Tuning an antibody against YffB

The target is protein YffB from Burkholderiales, or possibly one domain of it: MKLYGIPNCDSVKKARAALTERGLAHEFHDFKKAGVPESHLDAWLAAAGWEVLLNRKGTSWRALPEATRDAVVDAATARAAMLLQASLIKRPVIEWPDGCITVGLDALR

The starting binder is an antibody Fv, with a heavy and a light variable domain: VH: EVQLQESGAELVRPGTSVKMSCKAAGYTFTDYDIGWVKQRPGHGLEWIGDITPSTGSTNYNEKFKGKATLTADTSSSTAYMQLSSLTSEDSALYYCAREVEGGSFYFDYWGQGTLVTVSA VL: DIVMTQSPASLSASVGETVTITCRASENLLSFLTWYQQKQGKSPQLLVYNAARLAEGVPSRFSGSGSGTQFSLKINSLQPEDFGSYYCQHNVGVPITFGTGTKLEIK

Predicted starting complex, target first:
């Protein structure tokens, strides 16, 4: 099981604490330290869709110029933005042992 | 009232090591990364690396791998940087800074700097 | 590495003038560009983040603009306390890089 995110983010902290409480081992990928892995991002986009994966509620999204936000309209444009700024990716992304991919905390409730 | 208090100036010999500290106050130390920045006269600002105190995870500028070692002690809310195999090129002012995510990642509070002088 | 080039490298201006400093990035940053001010003998201080957002306590005579690869910092009605050095910074990849710097001297 592998978690992807930014370790200082509240949702990532909650997810890691929940896994530890359940005795579930995981690897953690820090977007800020190790970057956004392109092939994994492609898999996440295919599995969840770009609209689910895009973090529209975060300050990174609000920081974009309006014309730039309006230009994010499909998987390719969302992918380009997420590669430039990892905080545009909704966190955590979880790759489960069965190959399932989930985005956010709902899978741990 | 966020404060980053760095350790005092160091006068050291070539070939030795120095370890400097950055004590955080006024916020939850484990919620933010600490970055380290080198400044030499005429050379601007160079990012050395950063550390995530809650996990101990580090990231280094390739230029400083093998030169700098970043650590953190969460019980004392203190980040450390050790510089090894000192040369005159290491004579500089070294800042610690708190890194935040507010759109992009940037440094919102800086320490006062630690002056390192390597006497050749 | 993303190269951050500032111009001018140095600048002299009188109190009350308006000045503009530019930062050019070798790669698209979208709007993820930060400006720092460093007064003589002091630490850098956050001035502008996300290209155009003023940090808390920064006077409104400062404004940032730009996106993509071209960014500007404008100082209206220059004051004596504005002299010092200005640096842009990106954090869209590793390593984080700073601009080459602009030294602002008050005549």
């Amino acid at each position: 099981m592998k978690l992807y995110g930014i370790p200082n983010c509240d949702s990532v902290k909650k997810a890691r604490a929940a896994l530890t409480e359940r005795g579930l081992a995981h690897e953690f990928h820090d977007f800020k330290k190790a970057g956004v892995p392109e092939s994994h991002l492609d898999a996440w986009l295919a599995a969840a869709g770009w609209e689910v994966l895009l973090n529209r509620k975060g300050t990174s999204w609000r920081a974009l110029p309006e014309a730039t936000r309006d230009a994010v309209v499909d998987a390719a444009t969302a992918r380009a933005a997420m590669l430039l700024q990892a905080s545009l990716i909704k966190r955590p992304v979880i790759e489960w042992p069965d190959g399932c991919i989930t985005v956010g905390l709902d899978a741990l409730r | 009232e966020v404060q980053l208090q760095e350790s005092g100036a160091e006068l050291v010999r070539p070939g030795t090591s120095v370890k400097m500290s950055c004590k955080a106050a006024g916020y939850t130390f484990t919620d933010y990364d600490i970055g380290w920045v080198k400044q030499r006269p005429g050379h601007g600002l160079e990012w050395i690396g950063d550390i995530t105190p809650s996990t101990g995870s580090t990231n280094y500028n390739e230029k400083f791998k093998g030169k700098a070692t970043l650590t953190a002690d969460t019980s004392s809310s203190t980040a450390y940087m050790q510089l090894s195999s000192l040369t005159s090129e290491d004579s500089a002012l070294y800042y610690c800074a708190r890194e935040v995510e507010g759109g992009s990642f940037y440094f919102d509070y800086w320490g006062q700097g630690t002056l390192v002088t390597v006497s050749a | 590495d993303i190269v951050m080039t500032q111009s001018p490298a140095s600048l002299s201006a009188s109190v009350g003038e308006t000045v503009t400093i530019t930062c050019r990035a070798s790669e698209n940053l979208l709007s993820f560009l930060t400006w720092y001010q460093q007064k003589q003998g002091k630490s850098p201080q956050l001035l502008v983040y996300n290209a155009a957002r003023l940090a808390e306590g920064v006077p409104s005579r400062f404004s940032g603009s730009g996106s993509g690869t071209q960014f500007s910092l404008k100082i209206n009605s220059l004051q004596p306390e504005d002299f010092g050095s200005y640096y842009c910074q990106h954090n869209v990849g590793v390593p984080i890089t700073f601009g080459t710097g602009t030294k602002l001297e008050i005549k």

The site has two sides. The heavy chain faces a polar, positively charged area around target N8, K32 and K33, while the light chain rests on a more hydrophobic, largely helical surface that includes target A63, L64, P65, A81 and L84. Residues are numbered sequentially along each chain, without an antibody numbering scheme. All structures and outcomes here are computed, so calling a design better or worse describes a predicted interface that no experiment has checked.

The first candidate, heavy-chain D33E, is expected to reduce affinity. In the starting design, this CDR-H1 aspartate hydrogen bonds to target N8 and forms salt bridges with target K32 and K33. Glutamate lies against K32 and keeps that bridge but gives up the other partners. Heavy-chain D50 and T52 also lose their bonds to K33, although heavy-chain S54 picks up N8. The charge is unchanged, so the extra carbon probably puts it in the wrong place for this network. The aspartate stays.

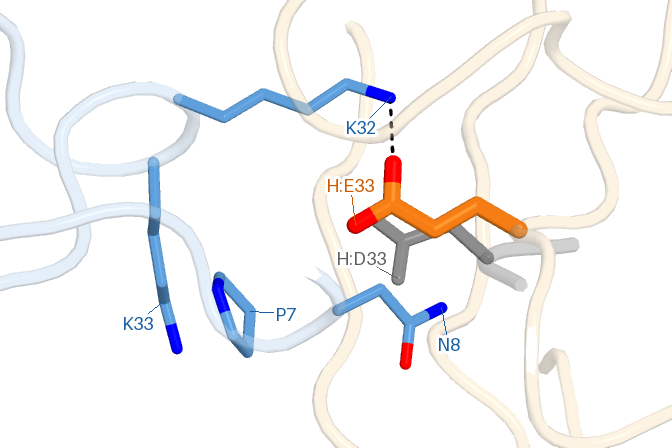
Heavy-chain D33E beside target P7, N8, K32 and K33, with the old side chain in gray, the new one in orange and target residues in blue. The close-ups each come from a single predicted structure, whose polar contacts are dashed; the text follows the consensus of the predictions, so the two can differ.

Heavy-chain S104M, in CDR-H3, brings a predicted gain. Serine only grazes target Q85, whereas methionine settles against target S60. New hydrogen bonds link heavy-chain N59 to the backbone of target K32, and the backbone of heavy-chain G102 to target S87. Some contacts go, including the salt bridge from heavy-chain E101 to target R91. A long, flexible, nonpolar side chain seems to cover surface that serine cannot reach, and this becomes the best design so far.

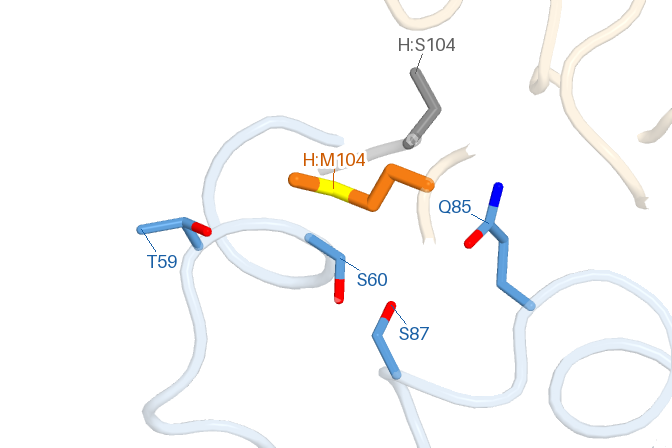
Heavy-chain S104M with target T59, S60, Q85 and S87.

With heavy-chain D50G added to that design, predicted affinity is about the same. The CDR-H2 aspartate has a salt bridge to target K33, and glycine makes no lasting contact. Nearby, heavy-chain S57 loses touch with K33 and heavy-chain N59 drops its bond to target K32. Other acidic residues around these lysines may make the bridge dispensable. With no advantage to show, the swap is set aside.

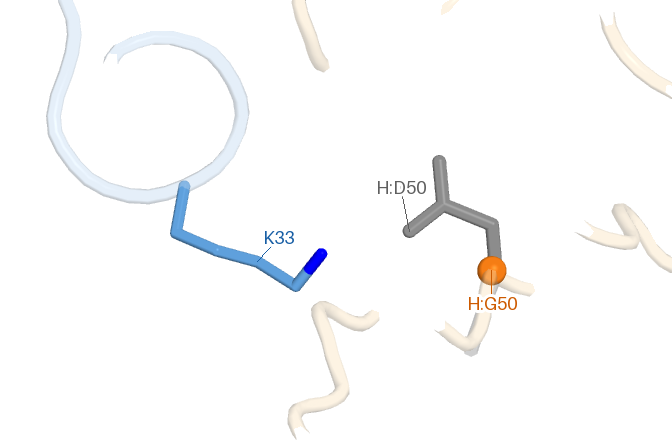
Heavy-chain D50G near target K33.

Light-chain L29E produces a large predicted loss. The leucine hardly meets the target, only brushing L84, yet with glutamate the complex can no longer be modelled with confidence. A hydrophobic residue at this point in CDR-L1 commonly faces inward and anchors the loop, so a charge here may disturb the neighbors that do touch the target. Leucine is kept.

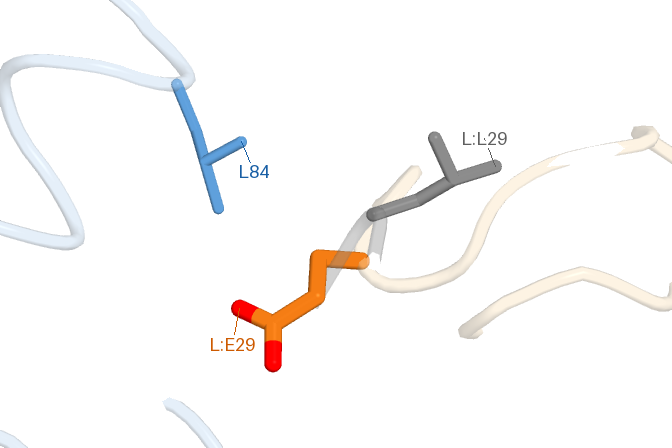
Light-chain L29E near target L84.

Heavy-chain D31S leaves predicted affinity essentially unchanged. Serine gives up the aspartate's salt bridge with target K13 but preserves the hydrogen bond to target N8, which comes from the binder's backbone. The K13 bridge appears to add little, as is common when charges pair in contact with water. The swap is not carried forward.

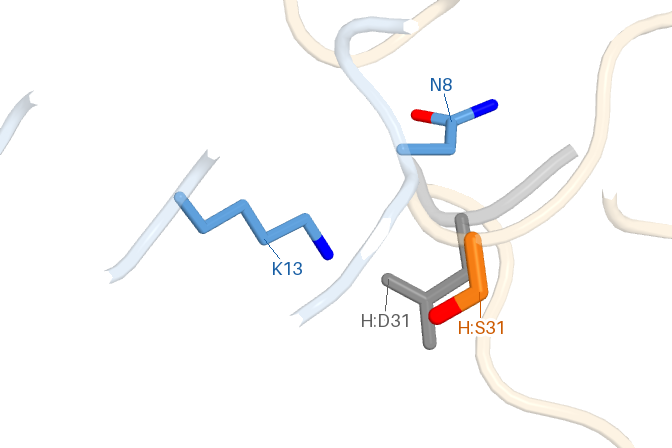
Heavy-chain D31S with target N8 and K13.

The next candidate, light-chain A52E, is expected to enhance affinity. Alanine at this CDR-L2 position has no consistent contact with the target, while glutamate reaches the ring of target P65. Across the interface, heavy-chain S57 slips off target K33. Glutamate forms no salt bridge to the target, so the benefit may come from its carbon stem resting on the proline while its charged tip stays in water. It joins heavy-chain S104M in the best design so far.

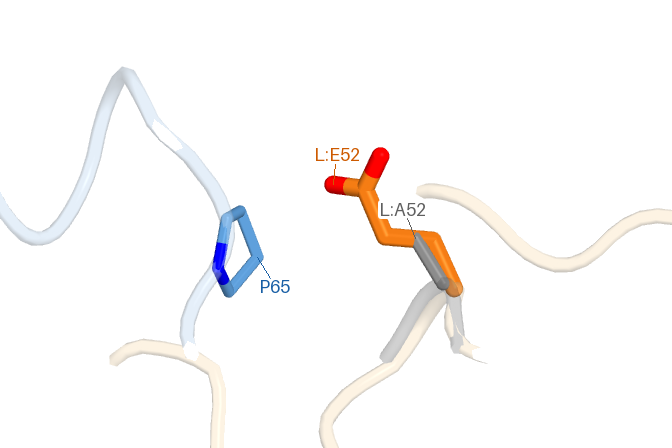
Light-chain A52E beside target P65.

Light-chain I96F, in CDR-L3, yields neither a predicted gain nor a loss. Phenylalanine lies against target K32, where isoleucine has no stable contact, and heavy-chain D50 gains a salt bridge to the same lysine. Backbone hydrogen bonds shift around the heavy chain. Meanwhile, light-chain L30 comes away from target L84 and light-chain S31 from target T68. The additions and losses may simply cancel, and isoleucine stays.

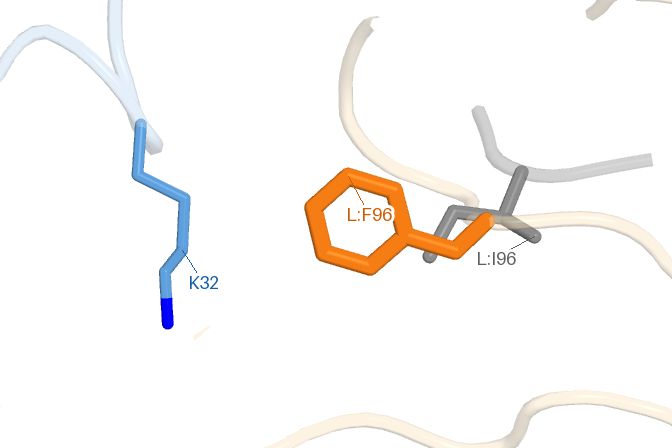
Light-chain I96F next to target K32.

Heavy-chain D31S returns, now alongside light-chain A52E, and again makes no real difference to predicted affinity. This time serine loses both the bridge to target K13 and the backbone bond to target N8, leaving only a glancing touch on N8. Neither interaction looks essential, and the design is left as it was.

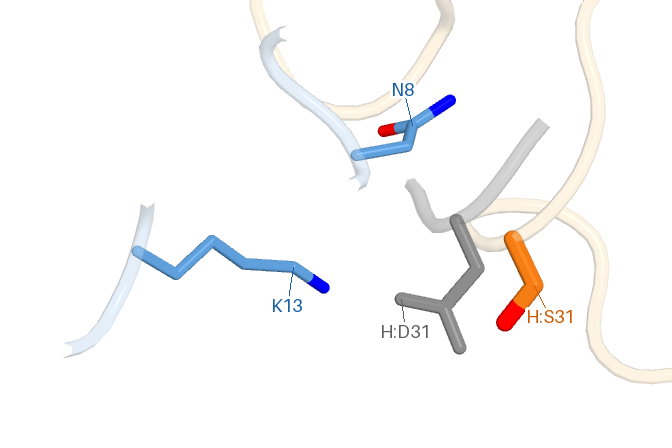
Heavy-chain D31S and the target residues N8 and K13.

One position along CDR-H1, heavy-chain Y32H also comes out level in predicted affinity. Tyrosine and histidine both just skim target N8. Exchanging one polar ring for a smaller one probably changes little because neither engages the target much. Tyrosine remains.

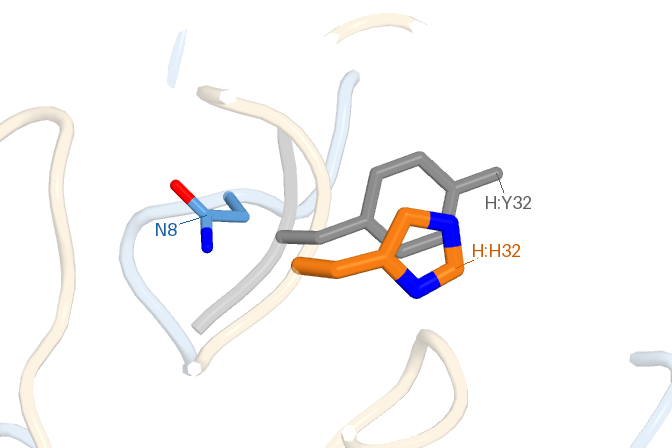
Heavy-chain Y32H near target N8.

Light-chain G93R is expected to bind about as well as the best design so far. Neither glycine nor the much larger arginine holds a contact with the target from this part of CDR-L3, which suggests that the new side chain points away from it. Elsewhere, heavy-chain D50 pairs with target K32 and light-chain S31 leaves target T68. The swap is not adopted.

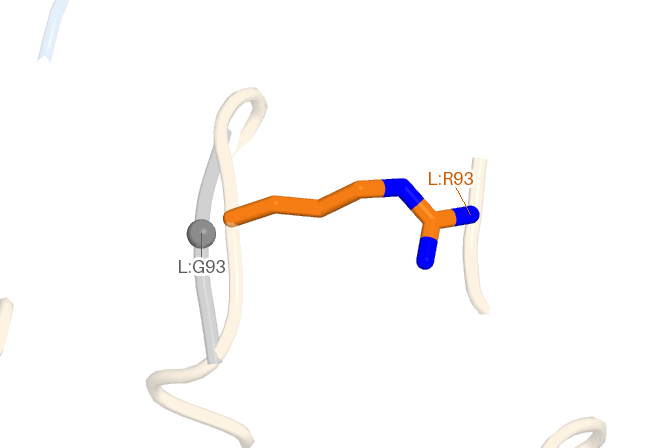
Light-chain G93R, with no target residue close enough to be drawn.

For the neighboring swap, light-chain V94L, the prediction is likewise flat. Both valine and leucine sit at the very edge of contact with target K32, so the added carbon seems to find nothing useful. Heavy-chain D50 again pairs with K32, and heavy-chain T58 gains a backbone bond to target K33 as heavy-chain N59 loses its bond to K32. Valine stays.

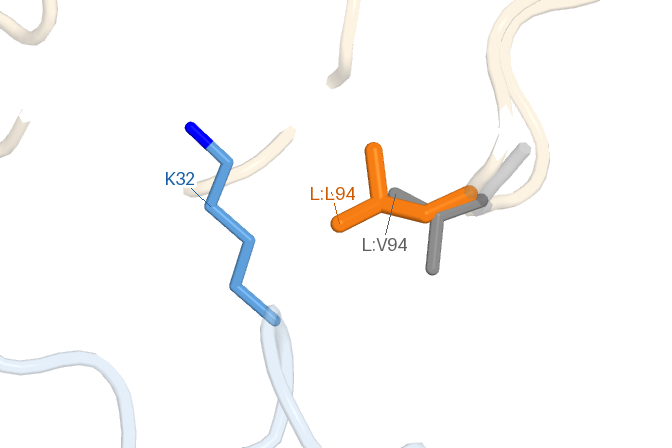
Light-chain V94L near target K32.

Light-chain L30V results in a predicted loss. From CDR-L1, leucine rests on both target A81 and L84, while the shorter valine reaches only L84. Both side chains are hydrophobic, so the likely difference is that leucine is long enough to span this nonpolar helical patch. Leucine is retained.

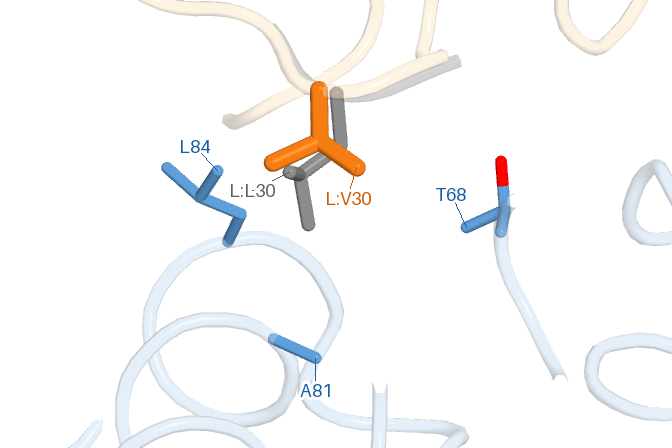
Light-chain L30V with target T68, A81 and L84.

Next door, light-chain S31I is expected to reduce affinity sharply. Serine fits against target P65 and T68, but the isoleucine candidate has no reliable modelled position on the target, so there are no new contacts to inspect. One possibility is that isoleucine is too bulky for the space. The swap is dropped.

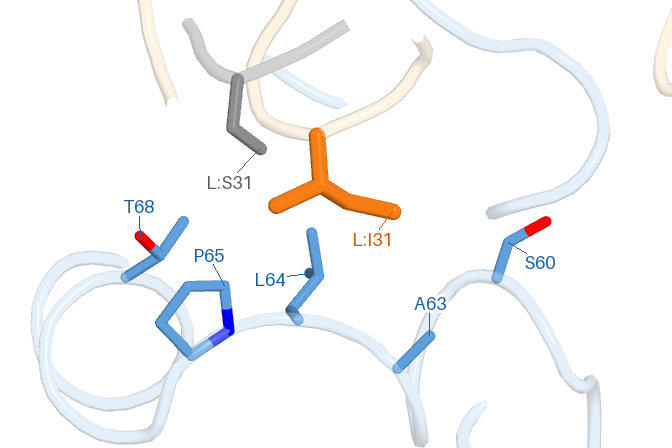
Light-chain S31I among target S60, A63, L64, P65 and T68.

Heavy-chain D31L has no appreciable effect on predicted affinity. Leucine loses the aspartate's bridge to target K13 and its backbone bond to target N8, and only brushes those residues. Acidic, small polar and hydrophobic side chains have now fared alike here, which points to a tolerant position on the rim of the site. Aspartate stays in place.

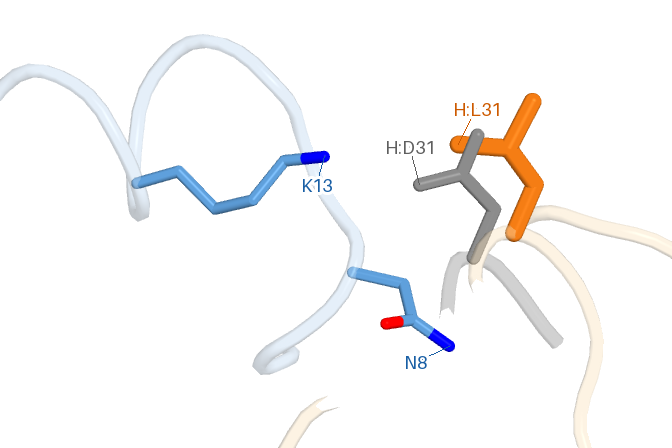
Heavy-chain D31L with target N8 and K13.

Light-chain S31V gives a predicted gain. Where serine sits against target P65 and T68, valine makes only light contact with those residues and target L64, so the local contacts do not explain the result. Farther away, heavy-chain T30 gains a backbone bond to target N8, heavy-chain T52 closes on N8, and heavy-chain D50 pairs with target K32, while heavy-chain N59 loses its bond to K32. Valine may let the whole antibody seat a little differently while still fitting where isoleucine, one carbon larger, does not. The swap is carried into the best design so far.

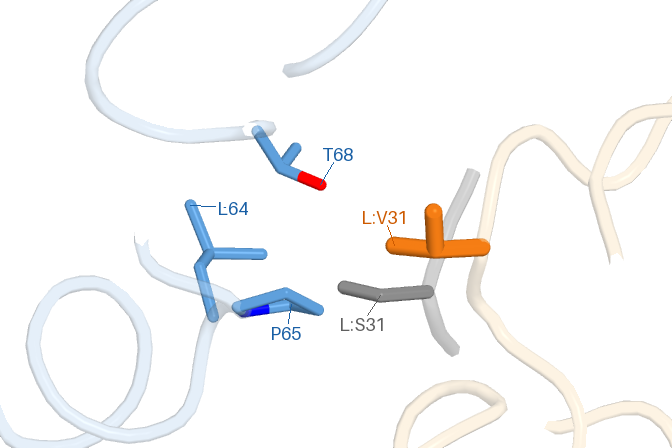
Light-chain S31V beside target L64, P65 and T68.

Heavy-chain F105N is expected to reduce affinity. The CDR-H3 phenylalanine lies against target K32, which asparagine scarcely reaches. Lysine has a long nonpolar stem beneath its charge, and a broad aromatic ring is probably a better cover for it than a short polar amide. Phenylalanine is kept.

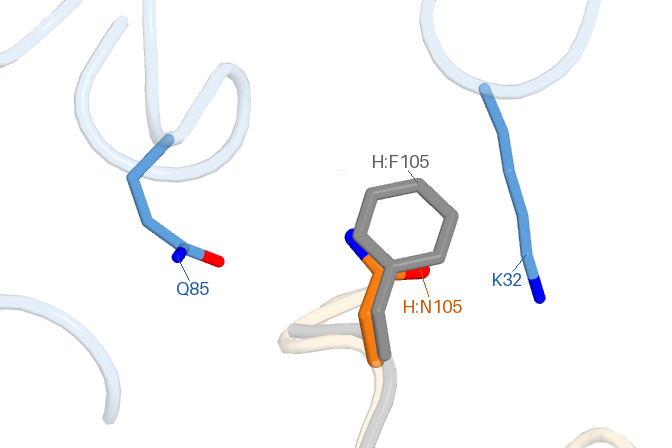
Heavy-chain F105N with target K32 and Q85.

The best design overall carries heavy-chain S104M and light-chain S31V+A52E. Together they give a large predicted gain over the start, with a confidently modelled interface.

Its sequence is: VH: EVQLQESGAELVRPGTSVKMSCKAAGYTFTDYDIGWVKQRPGHGLEWIGDITPSTGSTNYNEKFKGKATLTADTSSSTAYMQLSSLTSEDSALYYCAREVEGGMFYFDYWGQGTLVTVSA VL: DIVMTQSPASLSASVGETVTITCRASENLLVFLTWYQQKQGKSPQLLVYNAERLAEGVPSRFSGSGSGTQFSLKINSLQPEDFGSYYCQHNVGVPITFGTGTKLEIK

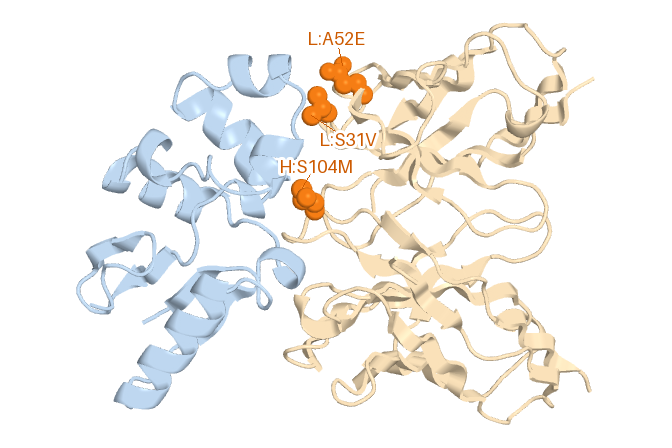
The final complex, with the target in pale blue, the binder in pale orange and the side chains that differ from the start as orange spheres.

On the charged side of YffB, the predictions favor meeting target K32 with both acid and an aromatic ring. In the final model, heavy-chain D33, D50 and E99 form salt bridges with it, and heavy-chain F105 lies alongside. Position 33 prefers aspartate to the longer glutamate, and position 105 prefers phenylalanine to asparagine. Heavy-chain D50 looks less important, though it was only replaced in an earlier design. Nearby, the long nonpolar side chain of heavy-chain M104 covers target T59 and S60.

On the hydrophobic side, the predictions favor a carefully sized fit: leucine at light-chain 30 across target A80, A81 and L84, valine at light-chain 31, and the reach of glutamate at light-chain 52 toward target P65. They argue against shortening light-chain 30, enlarging light-chain 31 to isoleucine, or putting an acid in place of light-chain L29. The swaps tried at heavy-chain 31 and 32 and light-chain 93, 94 and 96 offer little either way, and the predicted gains all come from giving a small residue near the target a somewhat larger side chain that fits.